Interviewer: The target is a DUF2249 domain-containing protein, or possibly one domain of it: MASHRSVVDRTDAPTDRQRTVLDVRSLGPPEPLQRTLETLAELPDEDVLVQRNDRAPQFLYPKLEDRGYVYETVETDDEVVTVVWRA
The starting design is an 88-residue minibinder: GFLSEEEARDFLKQFLRDYGIEDLSEEALRELMREVEEALSPEELREIYEEYKEYREGRRPESEEEERRRRRNFRIFERLVAEYLRRR

Co-folded model of the target and the binder:
């Protein structure tokens, strides 16, 4: 719980916004991408998505850019966290 | 395996579509298929093809071993596609 929250603090993501955590580590391709995009489609513009993954979500990045999101990925010993928000 | 050229092309297009990649030319698809065929044995490619087809049909893995194998196979193919796109 606390570890992915402290990871978000290492990014430029806003710290005063609601966070939605999506854990995709148990999903196989293409589910992590599909589920993340579905979650973003329902996410309020002011909120922050925190994706927890077992690897960097390389196919996600172009989709984020196309939709006007900003993102940062942080790798830790245990997981790969991608934080997504609007500038 | 023993996928026909048409079966292999249709599989590749479906995989790419699931990732929202629908803008590859026929030339690029042929090039990607060649790279896939160089990296995977026909038997490996047939296994991934059959597992992806079952996944699309909604069949869930019947064991943890099957689930891990399906995940590993899909990640192998995902990596090959990603590598091709990075070099393009």
């Amino acid at each position: 719980m606390a570890s992915h929250r402290s990871v978000v603090d290492r990014t430029d993501a806003p710290t005063d916004r609601q966070r939605t955590v999506l854990d995709v580590r148990s999903l196989g391709p293409p589910e992590p991408l599909q589920r993340t995009l579905e979650t973003l489609a329902e996410l309020p513009d002011e909120d922050v998505l925190v994706q927890r993954n077992d690897r960097a979500p390389q196919f996600l990045y172009p989709k984020l850019e196309d939709r006007g999101y900003v993102y940062e990925t942080v790798e830790t010993d245990d997981e790969v966290v991608t934080v997504v928000w609007r500038a | 395996g023993f996928l026909s050229e048409e079966e292999a092309r249709d599989f590749l297009k479906q995989f790419l579509r699931d990732y929202g990649i629908e803008d590859l030319s026929e030339e690029a698809l042929r090039e990607l298929m060649r790279e896939v065929e160089e990296a995977l044995s026909p038997e490996e490619l047939r296994e991934i093809y059959e597992e992806y087809k079952e996944y699309r049909e909604g069949r869930r893995p019947e064991s943890e071993e099957e689930e891990r194998r399906r995940r590993r196979n899909f990640r192998i193919f995902e990596r090959l596609v990603a590598e091709y796109l990075r070099r393009r």
What does the site look like?

Designer: The target's loops supply R25, S26, G28, P29, P30, D54 and R55, and its helices supply L33, Q34, Q58, F59 and K63. Every structure and outcome here is a computed prediction, and none is a measurement. We compare each candidate with the reference, the best design so far. Initially that is the starting design, which has no reliable placement on the target.

Interviewer: Is there any binding benefit from V to Y at binder position 81?

Designer: None, it's a predicted liability. This puts a large aromatic ring in helix 4, but neither version docks convincingly, so contacts can't explain the loss.

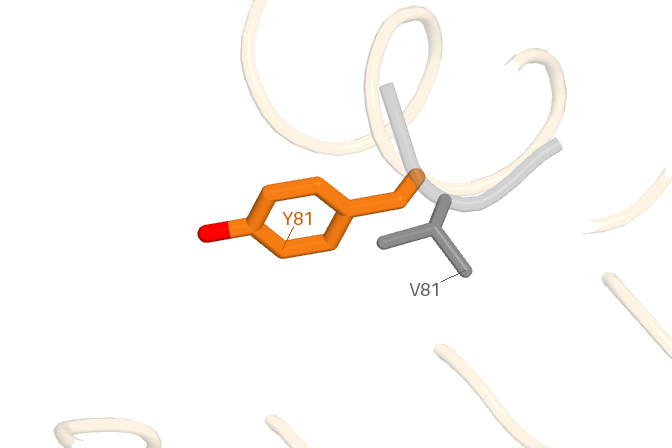
V to Y at position 81, with the old side chain gray and the new one orange; target residues, blue in close-ups, are too distant to appear here. These views use one predicted model apiece and draw its polar contacts as dashes; the discussion ignores those that don't recur across predictions.

Interviewer: Can I order Y to W at position 19 without worrying about losing binding?

Designer: Yes, predicted binding holds about steady. One aromatic replaces another in helix 1, and the placement remains uncertain. We keep Y19.

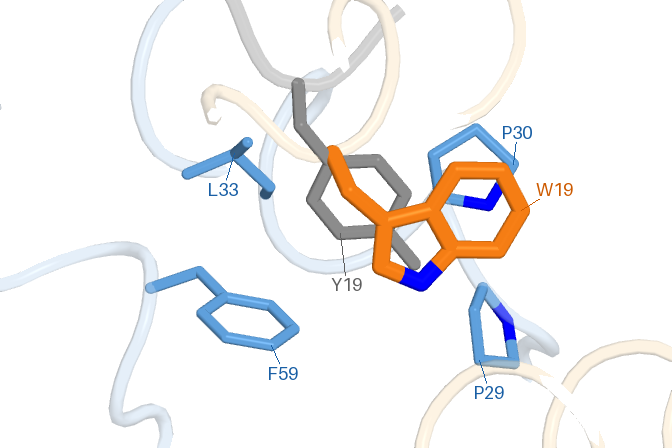
Y to W at position 19, with target P29, P30, L33 and F59.

Interviewer: Does A to T at position 82 compromise binding relative to the reference?

Designer: Yes, it's predicted to. Threonine adds a branched, polar side chain to helix 4 and generally suits helices less than alanine does. That may matter, though there are no dependable contacts to judge by.

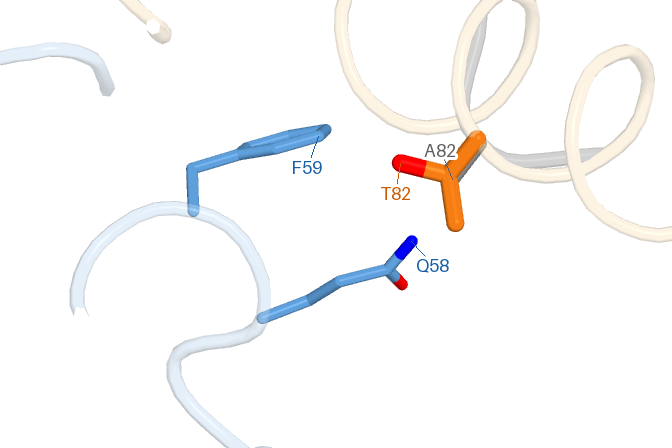
A to T at position 82, with target Q58 and F59.

Interviewer: Does binding gain anything from R to N at position 71?

Designer: Yes, there's a predicted benefit. The binder now takes a well-defined pose, with N71 in helix 4 resting against target D54 and hydrogen bonding to it. A short, neutral amide probably fits here better than a long arginine, which target R25 and R55 could repel. This candidate becomes the reference.

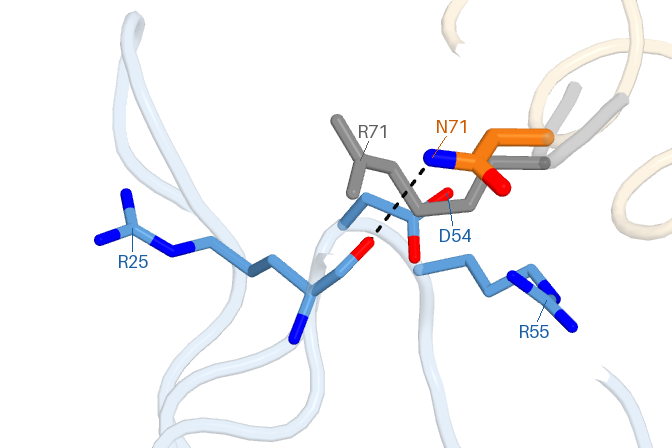
R to N at position 71, with target R25, D54 and R55.

Interviewer: Can I safely go on from N to E at position 71?

Designer: No, predicted binding drops sharply. The asparagine's hydrogen bond to target D54 gives way to an uncertain pose. Glutamate lacks the amide's hydrogen bond donor and would bring a negative charge up to an aspartate, which likely explains it. N71 stays.

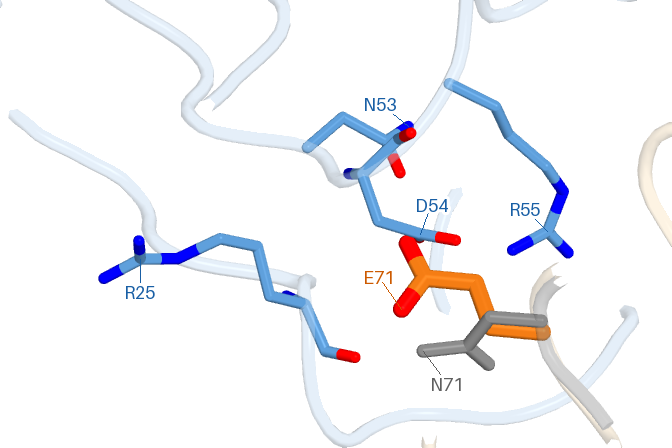
N to E at position 71, with target R25, N53, D54 and R55.

Interviewer: Does R to E at position 70 weaken binding?

Designer: Yes, in the prediction it does. R70, in helix 4, has no consistent partner on the target, yet the pose becomes unreliable when its charge is reversed. No direct contact accounts for that.

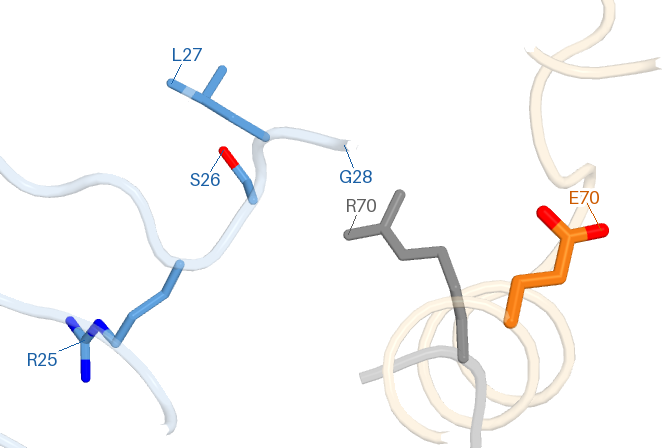
R to E at position 70, with target R25, S26, L27 and G28.

Interviewer: Any benefit from A to K at position 82?

Designer: None, it's a major predicted liability. In the reference, A82 sits against target Q58, while the lysine version finds no clear placement. Since threonine also does worse, I suspect this spot needs a small side chain.

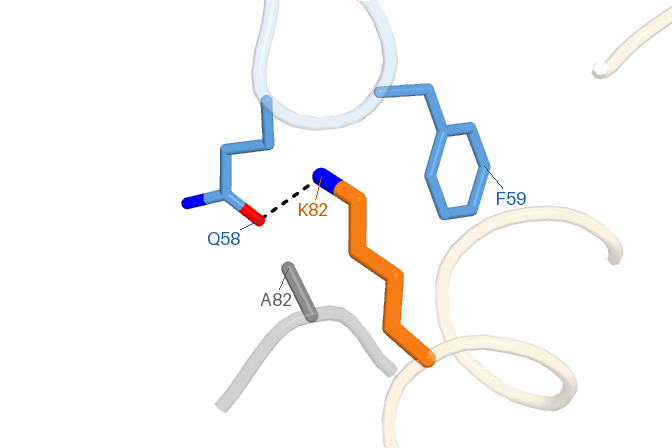
A to K at position 82, with target Q58 and F59.

Interviewer: Could I order E to D at position 78 and expect to keep binding?

Designer: No, expect a large drop. E78 reaches from helix 4 to form a salt bridge with target R55, and lies against both R55 and F59. Aspartate keeps the charge, but the pose is no longer dependable. Being one carbon shorter, it may lack the reach.

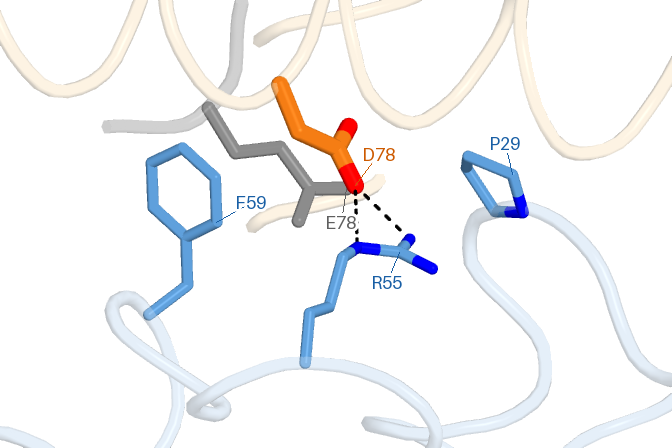
E to D at position 78, with target P29, R55 and F59.

Interviewer: Does R to M at position 56 compromise binding?

Designer: Yes, modelled binding is weaker. R56 is in helix 3 and makes no lasting contact with the target. Methionine leaves the docking uncertain, for reasons the contacts don't reveal.

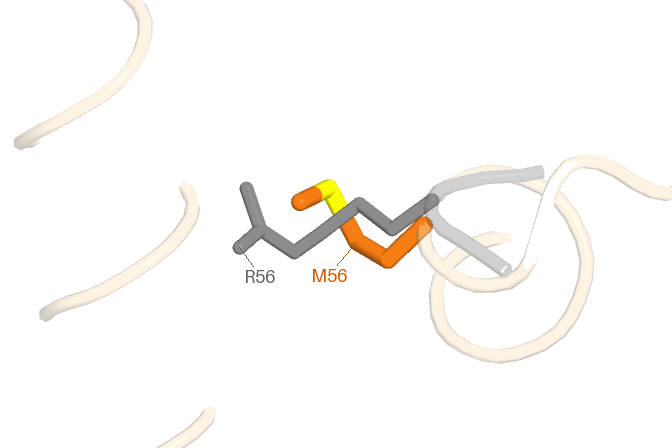
R to M at position 56, with no target residue near enough to show.

Interviewer: Is anything gained by E to L at position 78?

Designer: No, it carries a heavy predicted cost. Leucine could offer a nonpolar surface to target F59, but it can't form glutamate's salt bridge with R55, and no convincing pose emerges. Together with the aspartate result, this suggests that both length and charge matter. We keep E78.

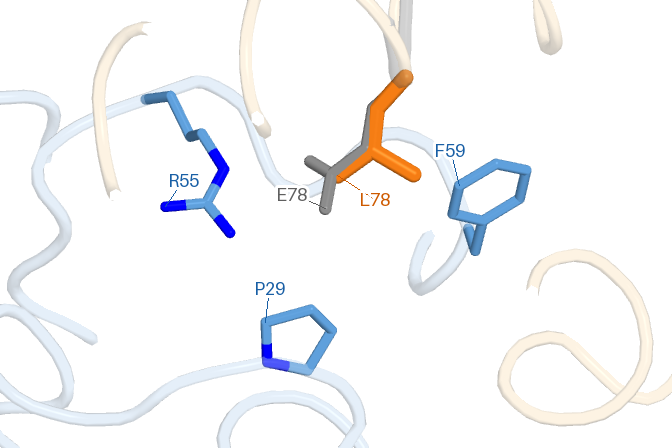
E to L at position 78, with target P29, R55 and F59.

Interviewer: Can I order R to E at position 75 without sacrificing binding?

Designer: Yes, binding is predicted to improve. This helix 4 position lies against target R55 with either residue, so the likely gain is from replacing a like charge with an opposite one, although no new salt bridge appears. Binder E78 stops packing against R55 but keeps its salt bridge. The new reference carries N71 and E75.

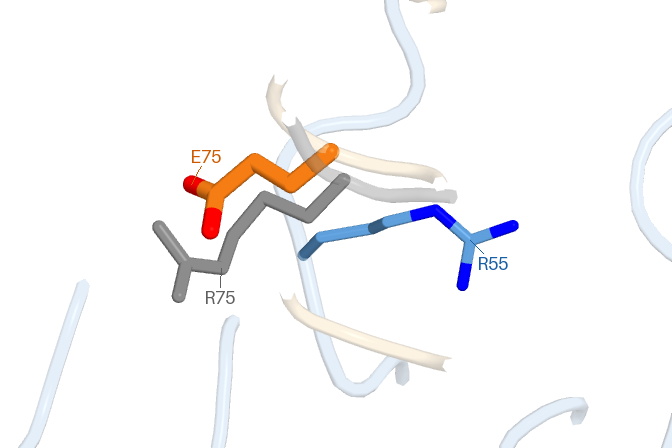
R to E at position 75, with target R55.

Interviewer: Does E to H at position 67 compromise binding against that reference?

Designer: No, it's a large predicted improvement. E67, in helix 4, only grazes target R25, whereas H67 hydrogen bonds to target D54. Binder N71 also gains hydrogen bonds to the D54 backbone and to R55. Exchanging an acid for a hydrogen bond partner near D54 plausibly seats the helix better on this loop. H67 joins the reference.

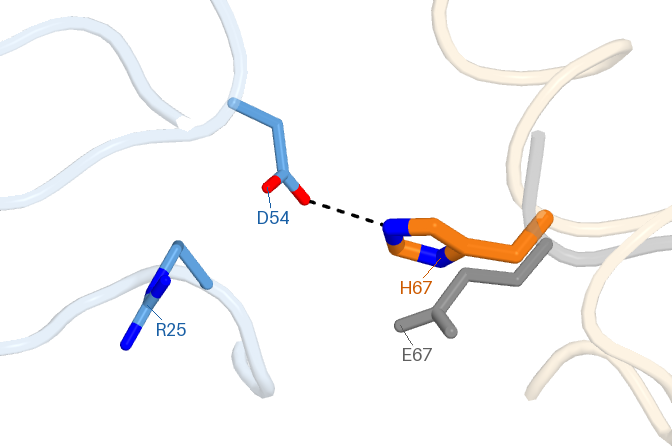
E to H at position 67, with target R25 and D54.

Interviewer: Any binding benefit from Y to F at position 19?

Designer: Neither benefit nor harm is predicted. Both rings lie against target P30, L33 and F59, so the hydroxyl seems dispensable. F19 adds contact with target P29 and a backbone hydrogen bond to K63, without a clear payoff. The reference keeps Y19.

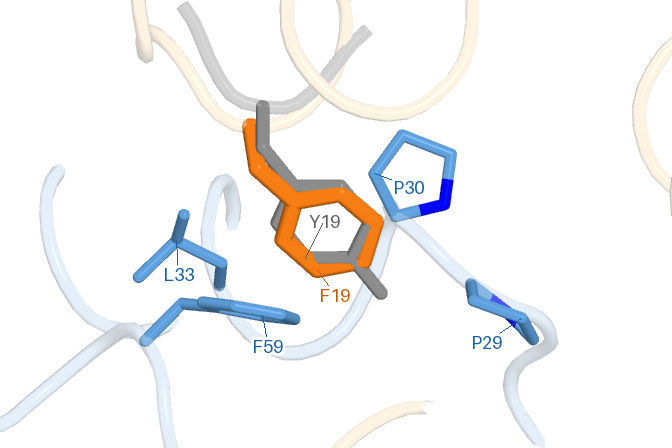
Y to F at position 19, with target P29, P30, L33 and F59.

Interviewer: With E75 and H67 now present, can I order A to K at position 82 without losing binding?

Designer: No, predicted binding falls steeply again. A82 now touches target Q58 and F59, and lysine retains only F59. Elsewhere, binder Y52 picks up target P30, and N71 trades its hydrogen bond with the D54 backbone for one with the side chain. Those adjustments may reflect too little room for lysine.

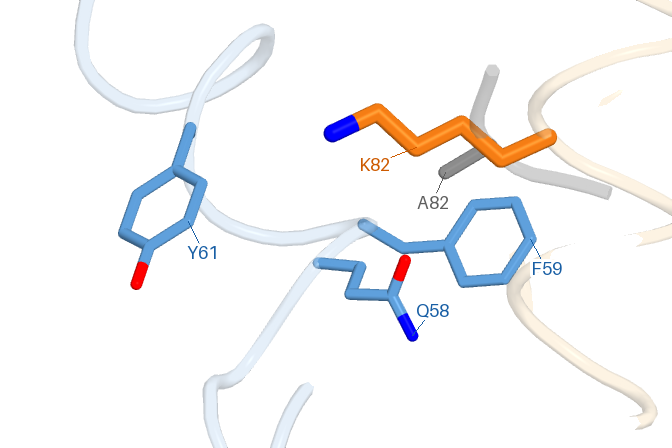
A to K at position 82, with target Q58, F59 and Y61.

Interviewer: Does R to K at position 79 cost any binding?

Designer: No, it roughly matches the reference in the prediction. From helix 4, arginine just brushes target Q58, while lysine rests against it more fully. The charge is unchanged and the added contact seems to count for little, so R79 stays.

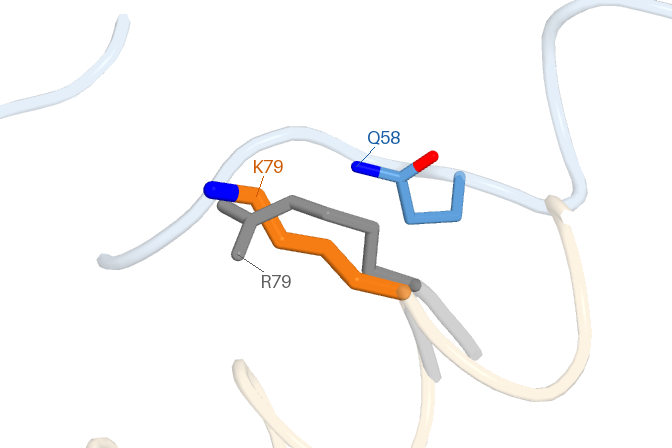
R to K at position 79, with target Q58.

Interviewer: Does binding benefit from Y to L at position 19?

Designer: No, it's a severe predicted liability. Tyrosine covers target P30, L33 and F59, but leucine reaches only P30, and the binder shifts. Binder F15 loses target F59, Y52 loses P29, and Y55 loses G28. Binder Y55 instead meets P30 and hydrogen bonds to Q34, and N71 bonds to the target's S26 backbone, but these don't compensate. Since phenylalanine is tolerated, the broad aromatic ring appears to be what matters.

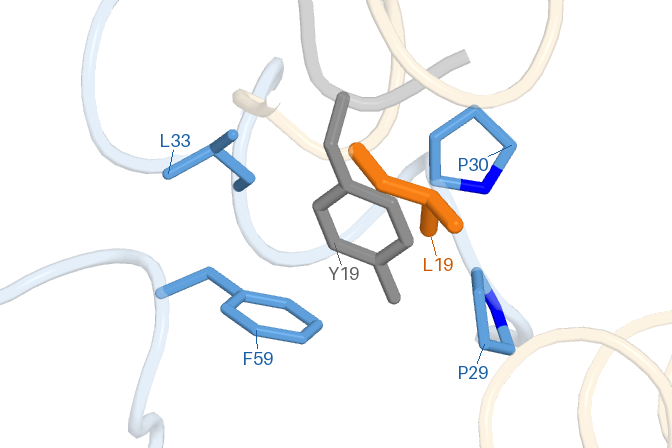
Y to L at position 19, with target P29, P30, L33 and F59.

Interviewer: Which design comes out best overall?

Designer: The one combining E to H at position 67, R to N at position 71 and R to E at position 75. It has a confidently modelled interface and is predicted to bind far better than the start: GFLSEEEARDFLKQFLRDYGIEDLSEEALRELMREVEEALSPEELREIYEEYKEYREGRRPESEEEHRRRNRNFEIFERLVAEYLRRR

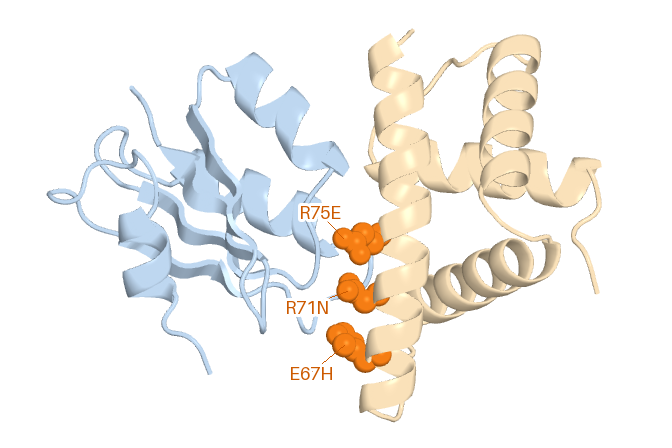
The whole final complex, with the target pale blue, the binder pale orange and the side chains that differ from the start as orange spheres.

Interviewer: So what does this target want from a binder?

Designer: The predictions favor polar partners for target D54 and R55. On the binder, that means histidine at 67 and asparagine at 71 for hydrogen bonds, glutamate at 75 beside R55, and glutamate at 78 for the salt bridge.

They also favor nonpolar cover for target P29, P30, L33 and F59. Binder position 19 needs an aromatic ring, with tyrosine and phenylalanine about equal, and 82 does best as a small alanine. Binder F15, I21 and V81 also meet F59, while Y52, Y55 and F74 meet P29 and D18 meets P30, though most of these go untested.

The predictions argue against an acid at 67 or 71, a shorter or uncharged residue at 78, leucine at 19, and extra bulk at 81 or 82. They also favor keeping binder R56 and R70: a residue with no steady target contact isn't necessarily free to change.